Side-chain swaps in a nanobody against a bacterial methyltransferase domain protein

The target is a methyltransferase domain-containing protein from bacteria: MLYDPWLDRWLPLLTQQYSGELVLDIGCGHGDDLRTLARAGFRVMGFDRSAVAVALARRRVPGARIEHTDFRERFAVGVPSLGVVVASLSLHYYPWEETLALVAKIRSALRPGGLLLCRLNSTTDRHFGAGRGDEIEPNLFLIDGHPKRFFDEESVSALFSKGWKTLSIQQLHTRKYLRQKALWEVVLERSAN

The starting nanobody, numbered sequentially along its chain: QVQLQESGGGLVQAGGSLRLSCAASGSLSGLVAMDWDRQAPGKQRELVATITSDGSIKYADSVKGRFTISRDNAKNTVYLQMNSLKPEDTAVYYCNAKIRRTETLVFNYWGQGTQVTVSS

Computed backbone of the complex, before any changes:
């Protein structure tokens, strides 16, 4: 399966309580999640570091504001106030301190009551590289020249330890290609400061 | 990390019985509840039965009186006894565990599911 429509489960909540809000998809890829959200009536933005992905996403979601950019650099300049942030398998490229900083920036960009929906690689993912390659730091591996972090309970807890209200944290198994992929699905509301 | 493995599924005639098991490994410290859910083809996953850490039990209306959830704490295993099975009970049955790890964070773990097929 090339696309997992994981947001479909969340569309009732999103359309009922976040209707018309600005949504940012961090690591939007070819725009599948952006298209789901645009079709549901949201104003959508997307960031991706791949020029090819951005070009495809712009064609697939012509009403979306899609930028070819590095997320860390783009957040440093500042983003508009957001109602919803989506980050599906896009927060795992960084050393731990930078991962914490990025999540802090995402939280700051969300309005109070705004929603973060993200998916993270699980350390139990036996088929997609957990524990493979050179370990650069705990749970961060250099796989084919690229850093890839896998998250366990402790790291998910640490990443979201303060300033969030939990709607859902689930460890899921999905069939990506011919093998099971283990991931965390994390849905959080930004609490008031 | 908590891992869940379901077993006991299979093919059974209407009116028959099956007993599903869900073996949990890893730390269950902070356990809130364990559930059985099911998903039939083309339908959304639905809650079938839940047993909380304090022993409270709830069932979906469609299975009340026919299904019984129970827990063996010594084996970290939850069971679903399914009696008087109907063709509409045909589904993949999933075990779920809800674990509180912090004051605000509750983690959900799912098994990979076991197929139950009830023939008429």

All structures and outcomes here were computed, with designs judged at their predicted interfaces, and none was measured.

The first mutant paired Ile57Thr in the nanobody's CDR2 with Ile99Leu in CDR3, and it ranked better than the start. Neither position kept steady contact with the target before or after, so the contacts did not explain the gain or show which swap mattered. Both were carried into the running best.

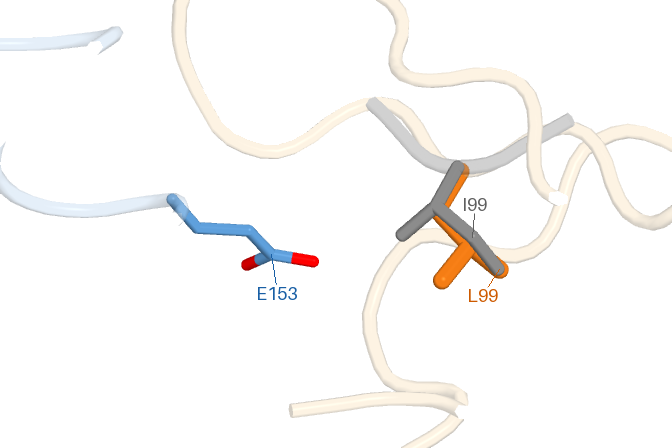
Ile99Leu near the target's Glu153, with the old side chain in gray, the new one in orange and the target in blue. Throughout, dashed lines are the polar contacts of just the one model drawn; a bond that most other predictions lack is treated as absent in the text.

Thr102Val with Tyr109Trp, both in CDR3, ranked far worse than the running best. Position 102 only grazed the target's Ser157 either way. Tyr109 had hydrogen-bonded to the target's Glu153 and rested against that residue, Gln171 and Trp184, whereas tryptophan kept only the packing with Glu153 and Trp184. The nanobody's Asn108 also lost several contacts along the target's Ile169 to Gln171 strand, while its Thr104 and Val106 gained hydrogen bonds to Trp164 and Thr166 on the target. The bulkier ring may have shifted the loop.

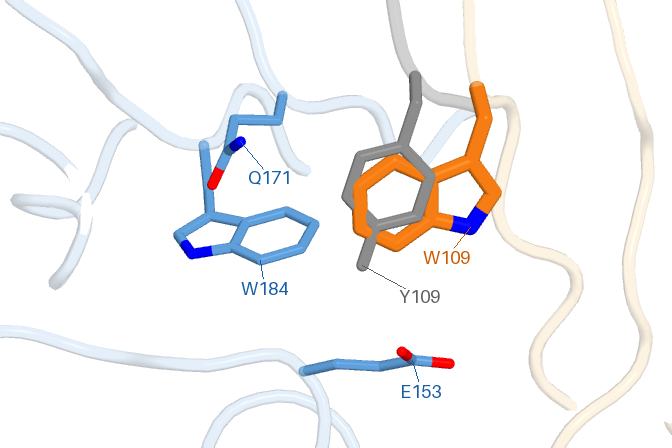
Tyr109Trp with the target's Glu153, Gln171 and Trp184.

Combining Arg101Thr and Tyr109Asn gave a mutant that ranked far lower, and it could not be placed reliably on the target. Arg101, also in CDR3, had formed a salt bridge with Glu153, the acidic residue on a target helix that Tyr109 bonded to. Threonine has no positive charge and asparagine is much shorter than tyrosine, so the pair probably gave up both polar links to that glutamate.

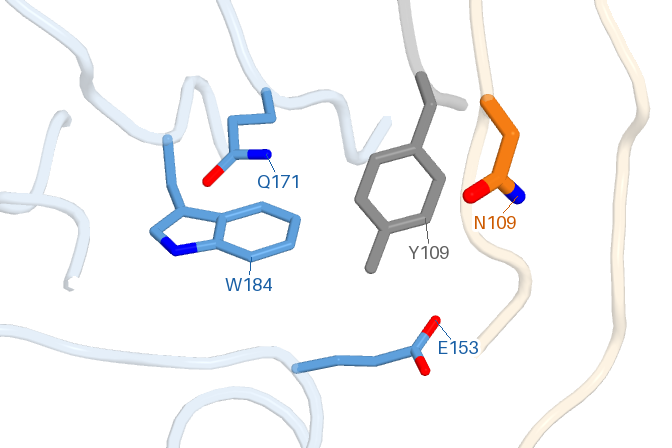
Tyr109Asn with the target's Glu153, Gln171 and Trp184.

Leu105Ser plus Tyr109Leu ranked far worse, leaving the position of the nanobody uncertain. Leu105 in CDR3 had nestled between the target's Ser157 and Ser161 and its strand residues Thr166 and Ile169. A small, polar serine would fill little of that space, and leucine at 109 could offer no hydrogen bond to Glu153.

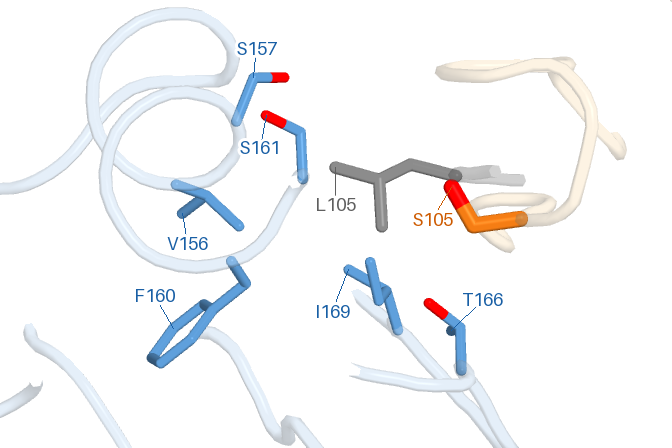
Leu105Ser laid onto the earlier design's pose, with the target's Ser157, Ser161, Thr166 and Ile169.

Tyr109Phe, made alone, ranked worse. Phenylalanine is tyrosine without its hydroxyl, and the ring still lay against the target's Glu153, Gln171 and Trp184. The hydrogen bond to Glu153 disappeared, however, and the nanobody's Arg101 stopped packing against that residue. This suggested that the hydroxyl contributed something the ring could not supply.

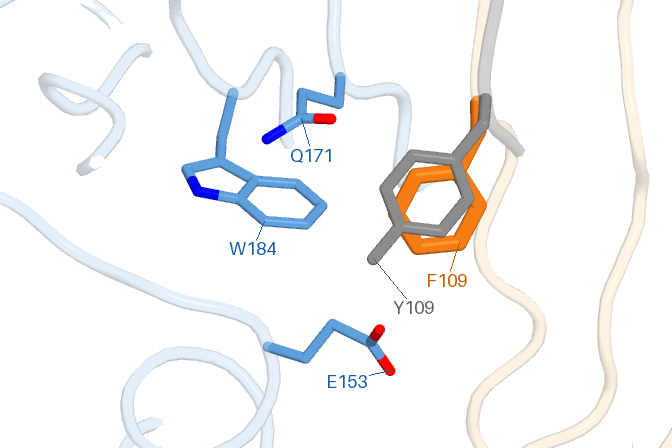
Tyr109Phe with the target's Glu153, Gln171 and Trp184.

With Leu105Tyr and Phe107Val, the design ranked far lower, and no dependable arrangement of the complex emerged. Phe107 in CDR3 had sat against the target's Val156, Ile169 and Trp184, along with Glu153, a largely hydrophobic patch well suited to an aromatic ring. Valine may have left that patch underfilled, or tyrosine may have crowded position 105.

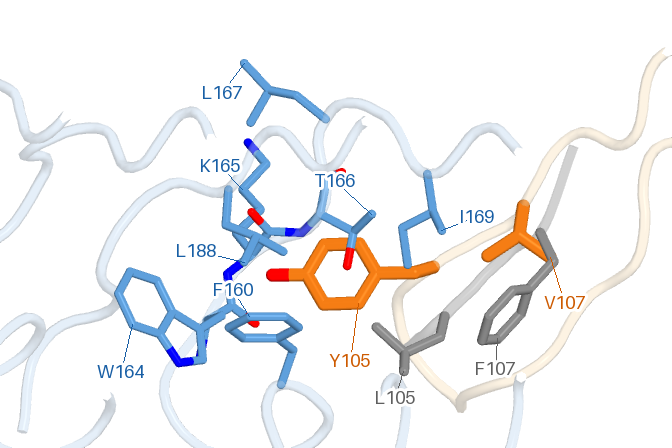
Phe107Val and Leu105Tyr laid onto the earlier design's pose, with target residues including Phe160, Thr166 and Ile169.

Val32Thr in CDR1 ranked higher and joined the running best. Threonine is about the size of valine but more polar, and neither made lasting contact with the target. The nanobody's Leu105 even lost its contact with the target's Ile169, so the contacts gave no reason for the improvement.

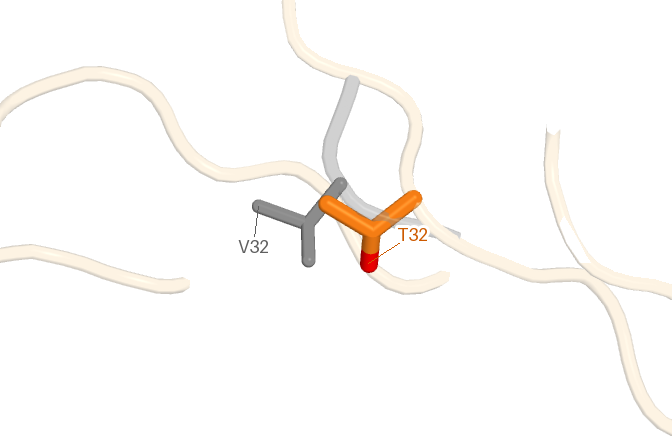
Val32Thr, with no target residue close enough to be drawn.

The CDR3 swap Asn108Ile ranked lower. Asn108 had run alongside a target strand, pairing its backbone with Ile169 and Gln171, leaning on Gln170 and donating a side-chain hydrogen bond to the backbone of Ile169. Isoleucine kept everything except that side-chain bond. The nanobody's Leu105 and Phe107 picked up some packing, but its framework residue Trp110 lost contact with the target's Gln171 and Leu172, and its Gln112 with the target's Gln180. The amide may have helped hold the two chains together along this stretch.

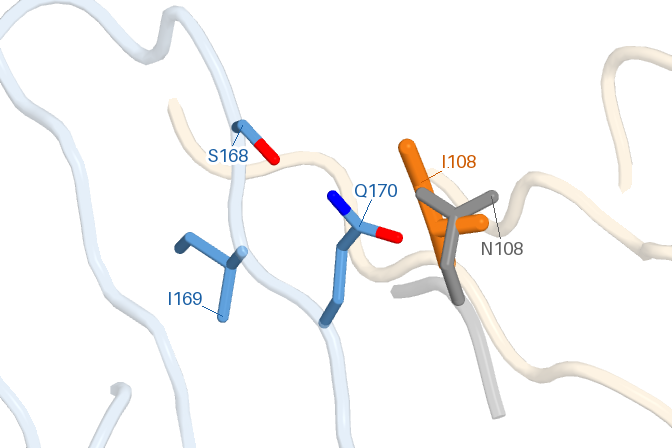
Asn108Ile with the target's Ser168, Ile169 and Gln170.

Leu105Phe together with Tyr109Trp ranked far worse. Phe105 kept the target's Ser157 and Thr166, left Ser161 and reached Phe160 and Ile169. Trp109 packed against Glu153, Gln171 and Trp184 but made no hydrogen bond to the glutamate. Since both mutants carrying Trp109 had fallen far, it was the likelier cause, though it was never tested alone.

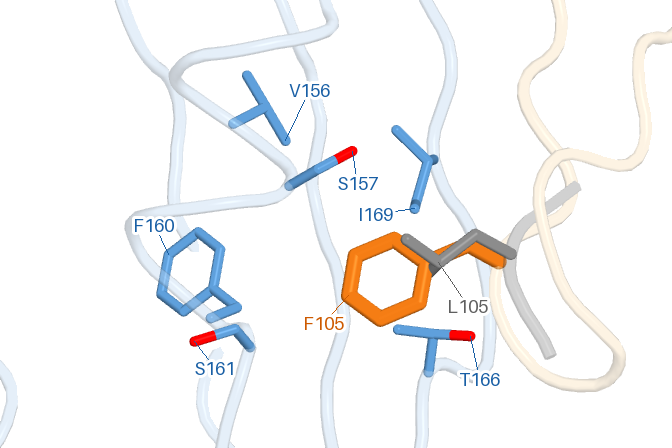
Leu105Phe with the target's Ser157, Phe160, Thr166 and Ile169.

A mutant carrying Leu105Ile and Tyr109Leu also ranked far lower. Isoleucine, which branches closer to the backbone than leucine, only brushed the target's Ser157, Thr166 and Ile169. Leu109 retained Trp184 but lost Gln171 and the bond to Glu153. The nanobody's Arg101 lost its packing against Glu153, and its Asn108 the side-chain bond to Ile169, so the interface thinned at several points.

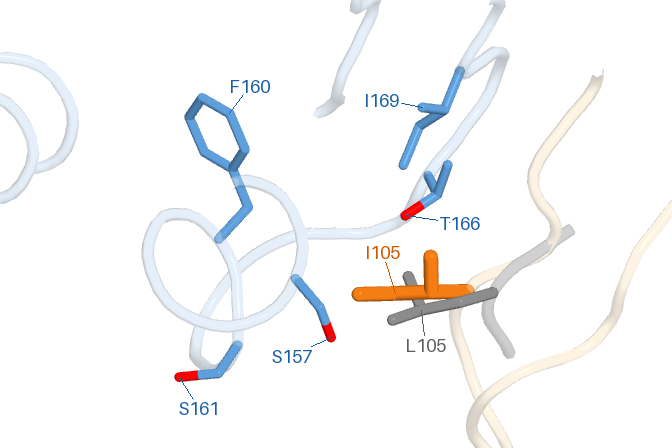
Leu105Ile with the target's Ser157, Ser161, Thr166 and Ile169.

Arg101Gly with Leu105Tyr ranked far worse. Glycine removed the salt bridge to the target's Glu153 and put nothing in its place, while Tyr105 lay against Thr166 and Ile169 instead of Ser157 and Ser161. The nanobody's Tyr109 gained packing against Glu153, but its Phe107 left Val156 and its Asn108 lost the side-chain bond to Ile169. The missing charge was a plausible cause, although the tyrosine could have shared the blame.

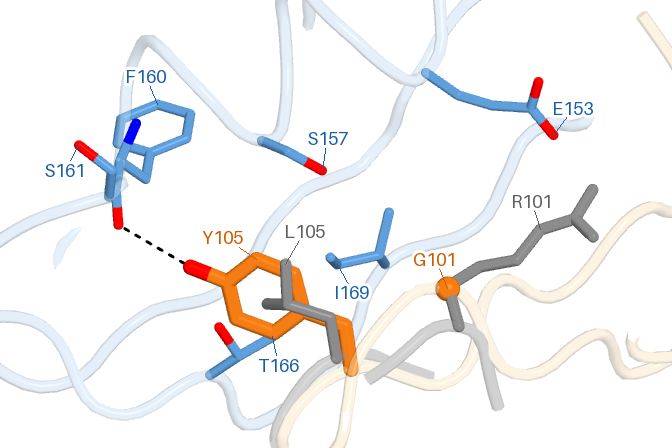
Leu105Tyr and Arg101Gly with the target's Glu153, Ser157, Thr166 and Ile169.

On its own, Tyr109Met ranked far lower. Methionine still touched the target's Gln171 and Trp184, but the bond to Glu153 vanished, as did the neighboring Asn108's side-chain bond to the target's Ile169. This drop was larger than the earlier one for phenylalanine, suggesting that a flat, rigid ring mattered here as well as the hydroxyl.

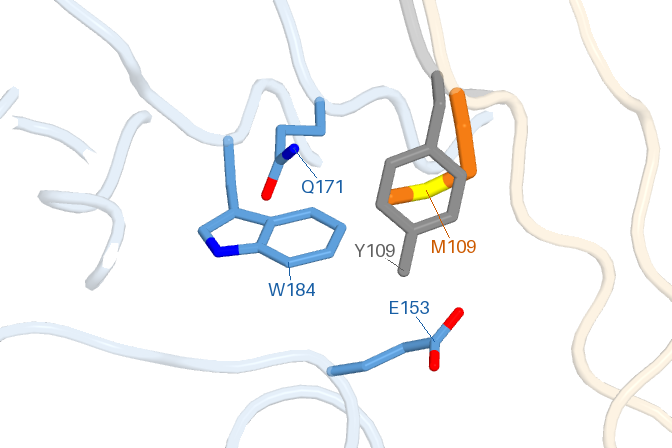
Tyr109Met with the target's Glu153, Gln171 and Trp184.

Phe107Tyr and Tyr109Met together ranked far worse than the running best. Tyr107 kept the target's Glu153, Ile169 and Trp184 but lost Val156, and Met109 again packed without bonding to Glu153. The nanobody's Leu105 also left Ser157, and its Asn108 lost the side-chain bond to Ile169. Because Tyr109Met alone had caused a large drop, this mutant said little about a hydroxyl at 107.

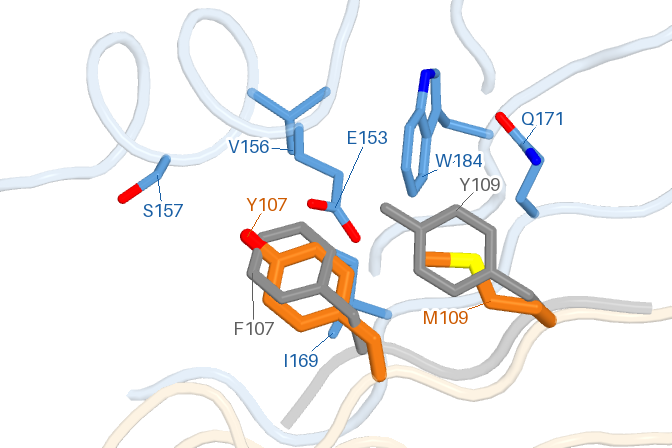
Phe107Tyr and Tyr109Met with the target's Glu153, Val156, Ile169, Gln171 and Trp184.

The pairing of Phe107Lys and Asn108Val ranked far lower, with no trustworthy placement on the target. Lysine would bring a charge into the greasy patch formed by the target's Val156, Ile169 and Trp184, and valine lacks the amide that had bonded to Ile169. Either could have contributed.

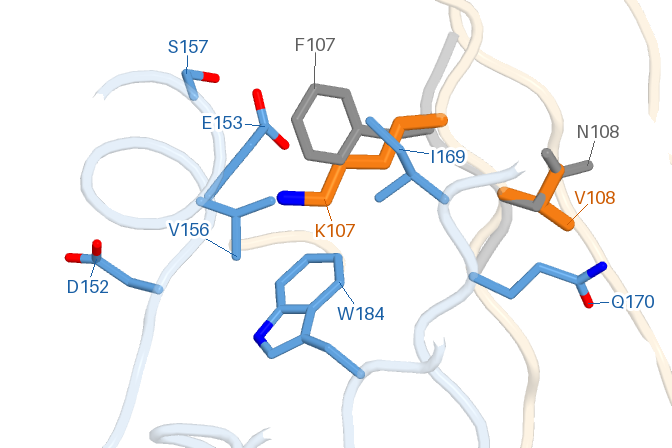
Phe107Lys and Asn108Val laid onto the earlier design's pose, with the target's Val156, Ile169, Gln170 and Trp184.

Val106Ile with Phe107Arg ranked far worse, and the nanobody's position was again unresolved. Val106 in CDR3 had only skimmed the target's Ile169, making the loss of the well-packed Phe107 the likelier cause. Even with the target's Asp152 and Glu153 nearby, a positive charge seemed a poor substitute for the ring.

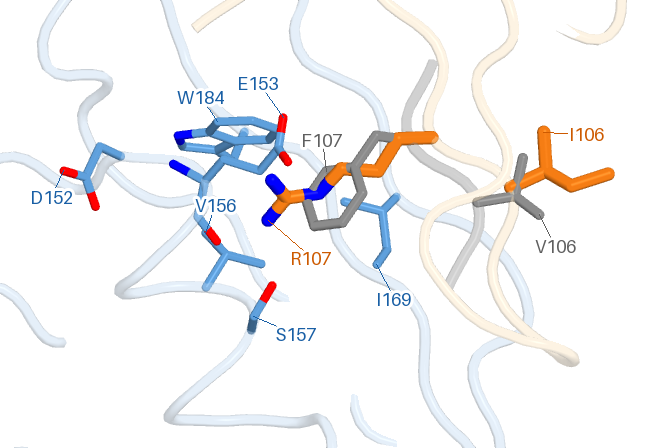
Phe107Arg and Val106Ile laid onto the earlier design's pose, with the target's Asp152, Glu153, Val156, Ile169 and Trp184.

Asp54Glu in CDR2 combined with Asn108Asp ranked worse. Position 54 had no steady target contact in either form. Asp108 kept the backbone pairing with the target's Ile169 but lost Gln170, Gln171 and the side-chain bond. Aspartate has asparagine's shape, yet its charged side chain cannot donate a hydrogen bond. As with isoleucine, the lack of a donor may have been the problem.

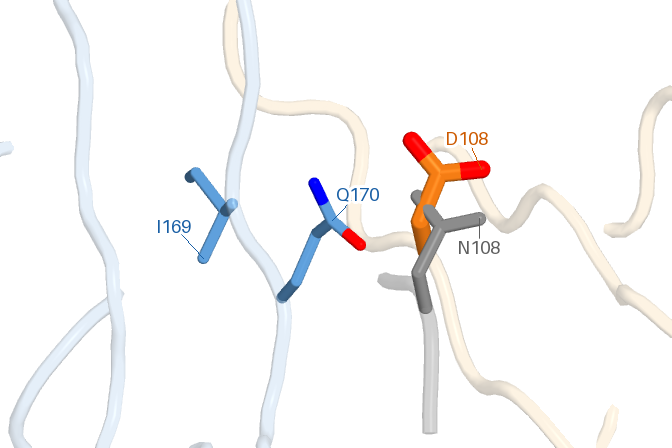
Asn108Asp with the target's Ile169 and Gln170.

Thr104Arg with Leu105Met, both in CDR3, ranked better and became the running best. Thr104 had been only lightly touching the target's Thr166, whereas Arg104 hydrogen-bonded to it through its own backbone, as threonine had in the starting design. Met105 kept Ser157 and Thr166, left Ser161 and added Phe160 and Ile169. Its flexible, unbranched chain may have fitted well between the target's helix and strand, but neither swap was tested alone.

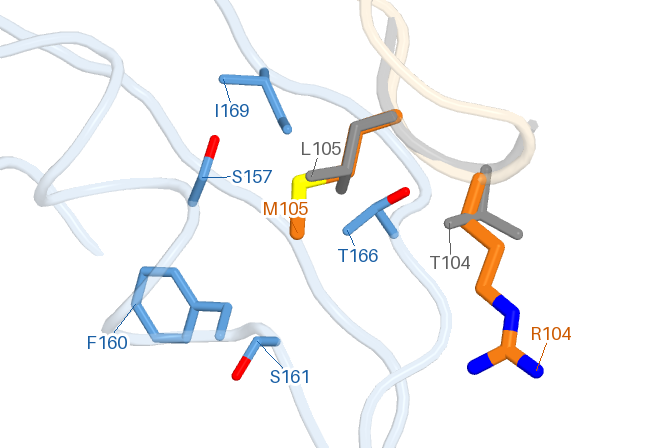
Leu105Met and Thr104Arg with the target's Ser157, Phe160, Thr166 and Ile169.

That mutant was the best overall. It carried Val32Thr, Ile57Thr, Ile99Leu, Thr104Arg and Leu105Met, had a confidently predicted interface and ranked far higher than the start.

Its sequence was: QVQLQESGGGLVQAGGSLRLSCAASGSLSGLTAMDWDRQAPGKQRELVATITSDGSTKYADSVKGRFTISRDNAKNTVYLQMNSLKPEDTAVYYCNAKLRRTERMVFNYWGQGTQVTVSS

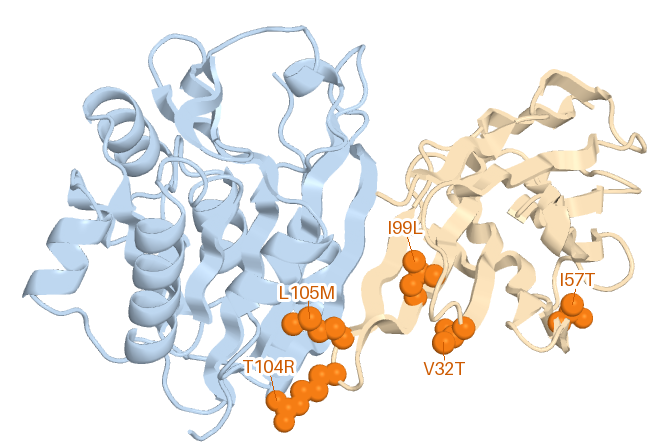
The whole final complex, with the target in pale blue, the nanobody in pale orange and the side chains that differ from the start as orange spheres.

Against this target, the predictions favored a CDR3 that held a helix and a strand together. The clearest preferences, backed by single swaps, were tyrosine at 109, with its ring on the target's Trp184 and its hydroxyl bonded to Glu153, and asparagine at 108, donating to the backbone of the target's Ile169. The nanobody's Trp110 continued that grip along the target's Gln170 to His173.

On the less direct evidence of paired swaps, the predictions also favored arginine at 101 opposite the target's Glu153, phenylalanine at 107 in the hydrophobic patch, and methionine or leucine at 105 toward the target's Ser157 and Thr166, with Arg104 alongside the methionine. They argued against replacing Tyr109, removing the donor at 108 or the charge at 101, and putting a small or positively charged side chain at 107.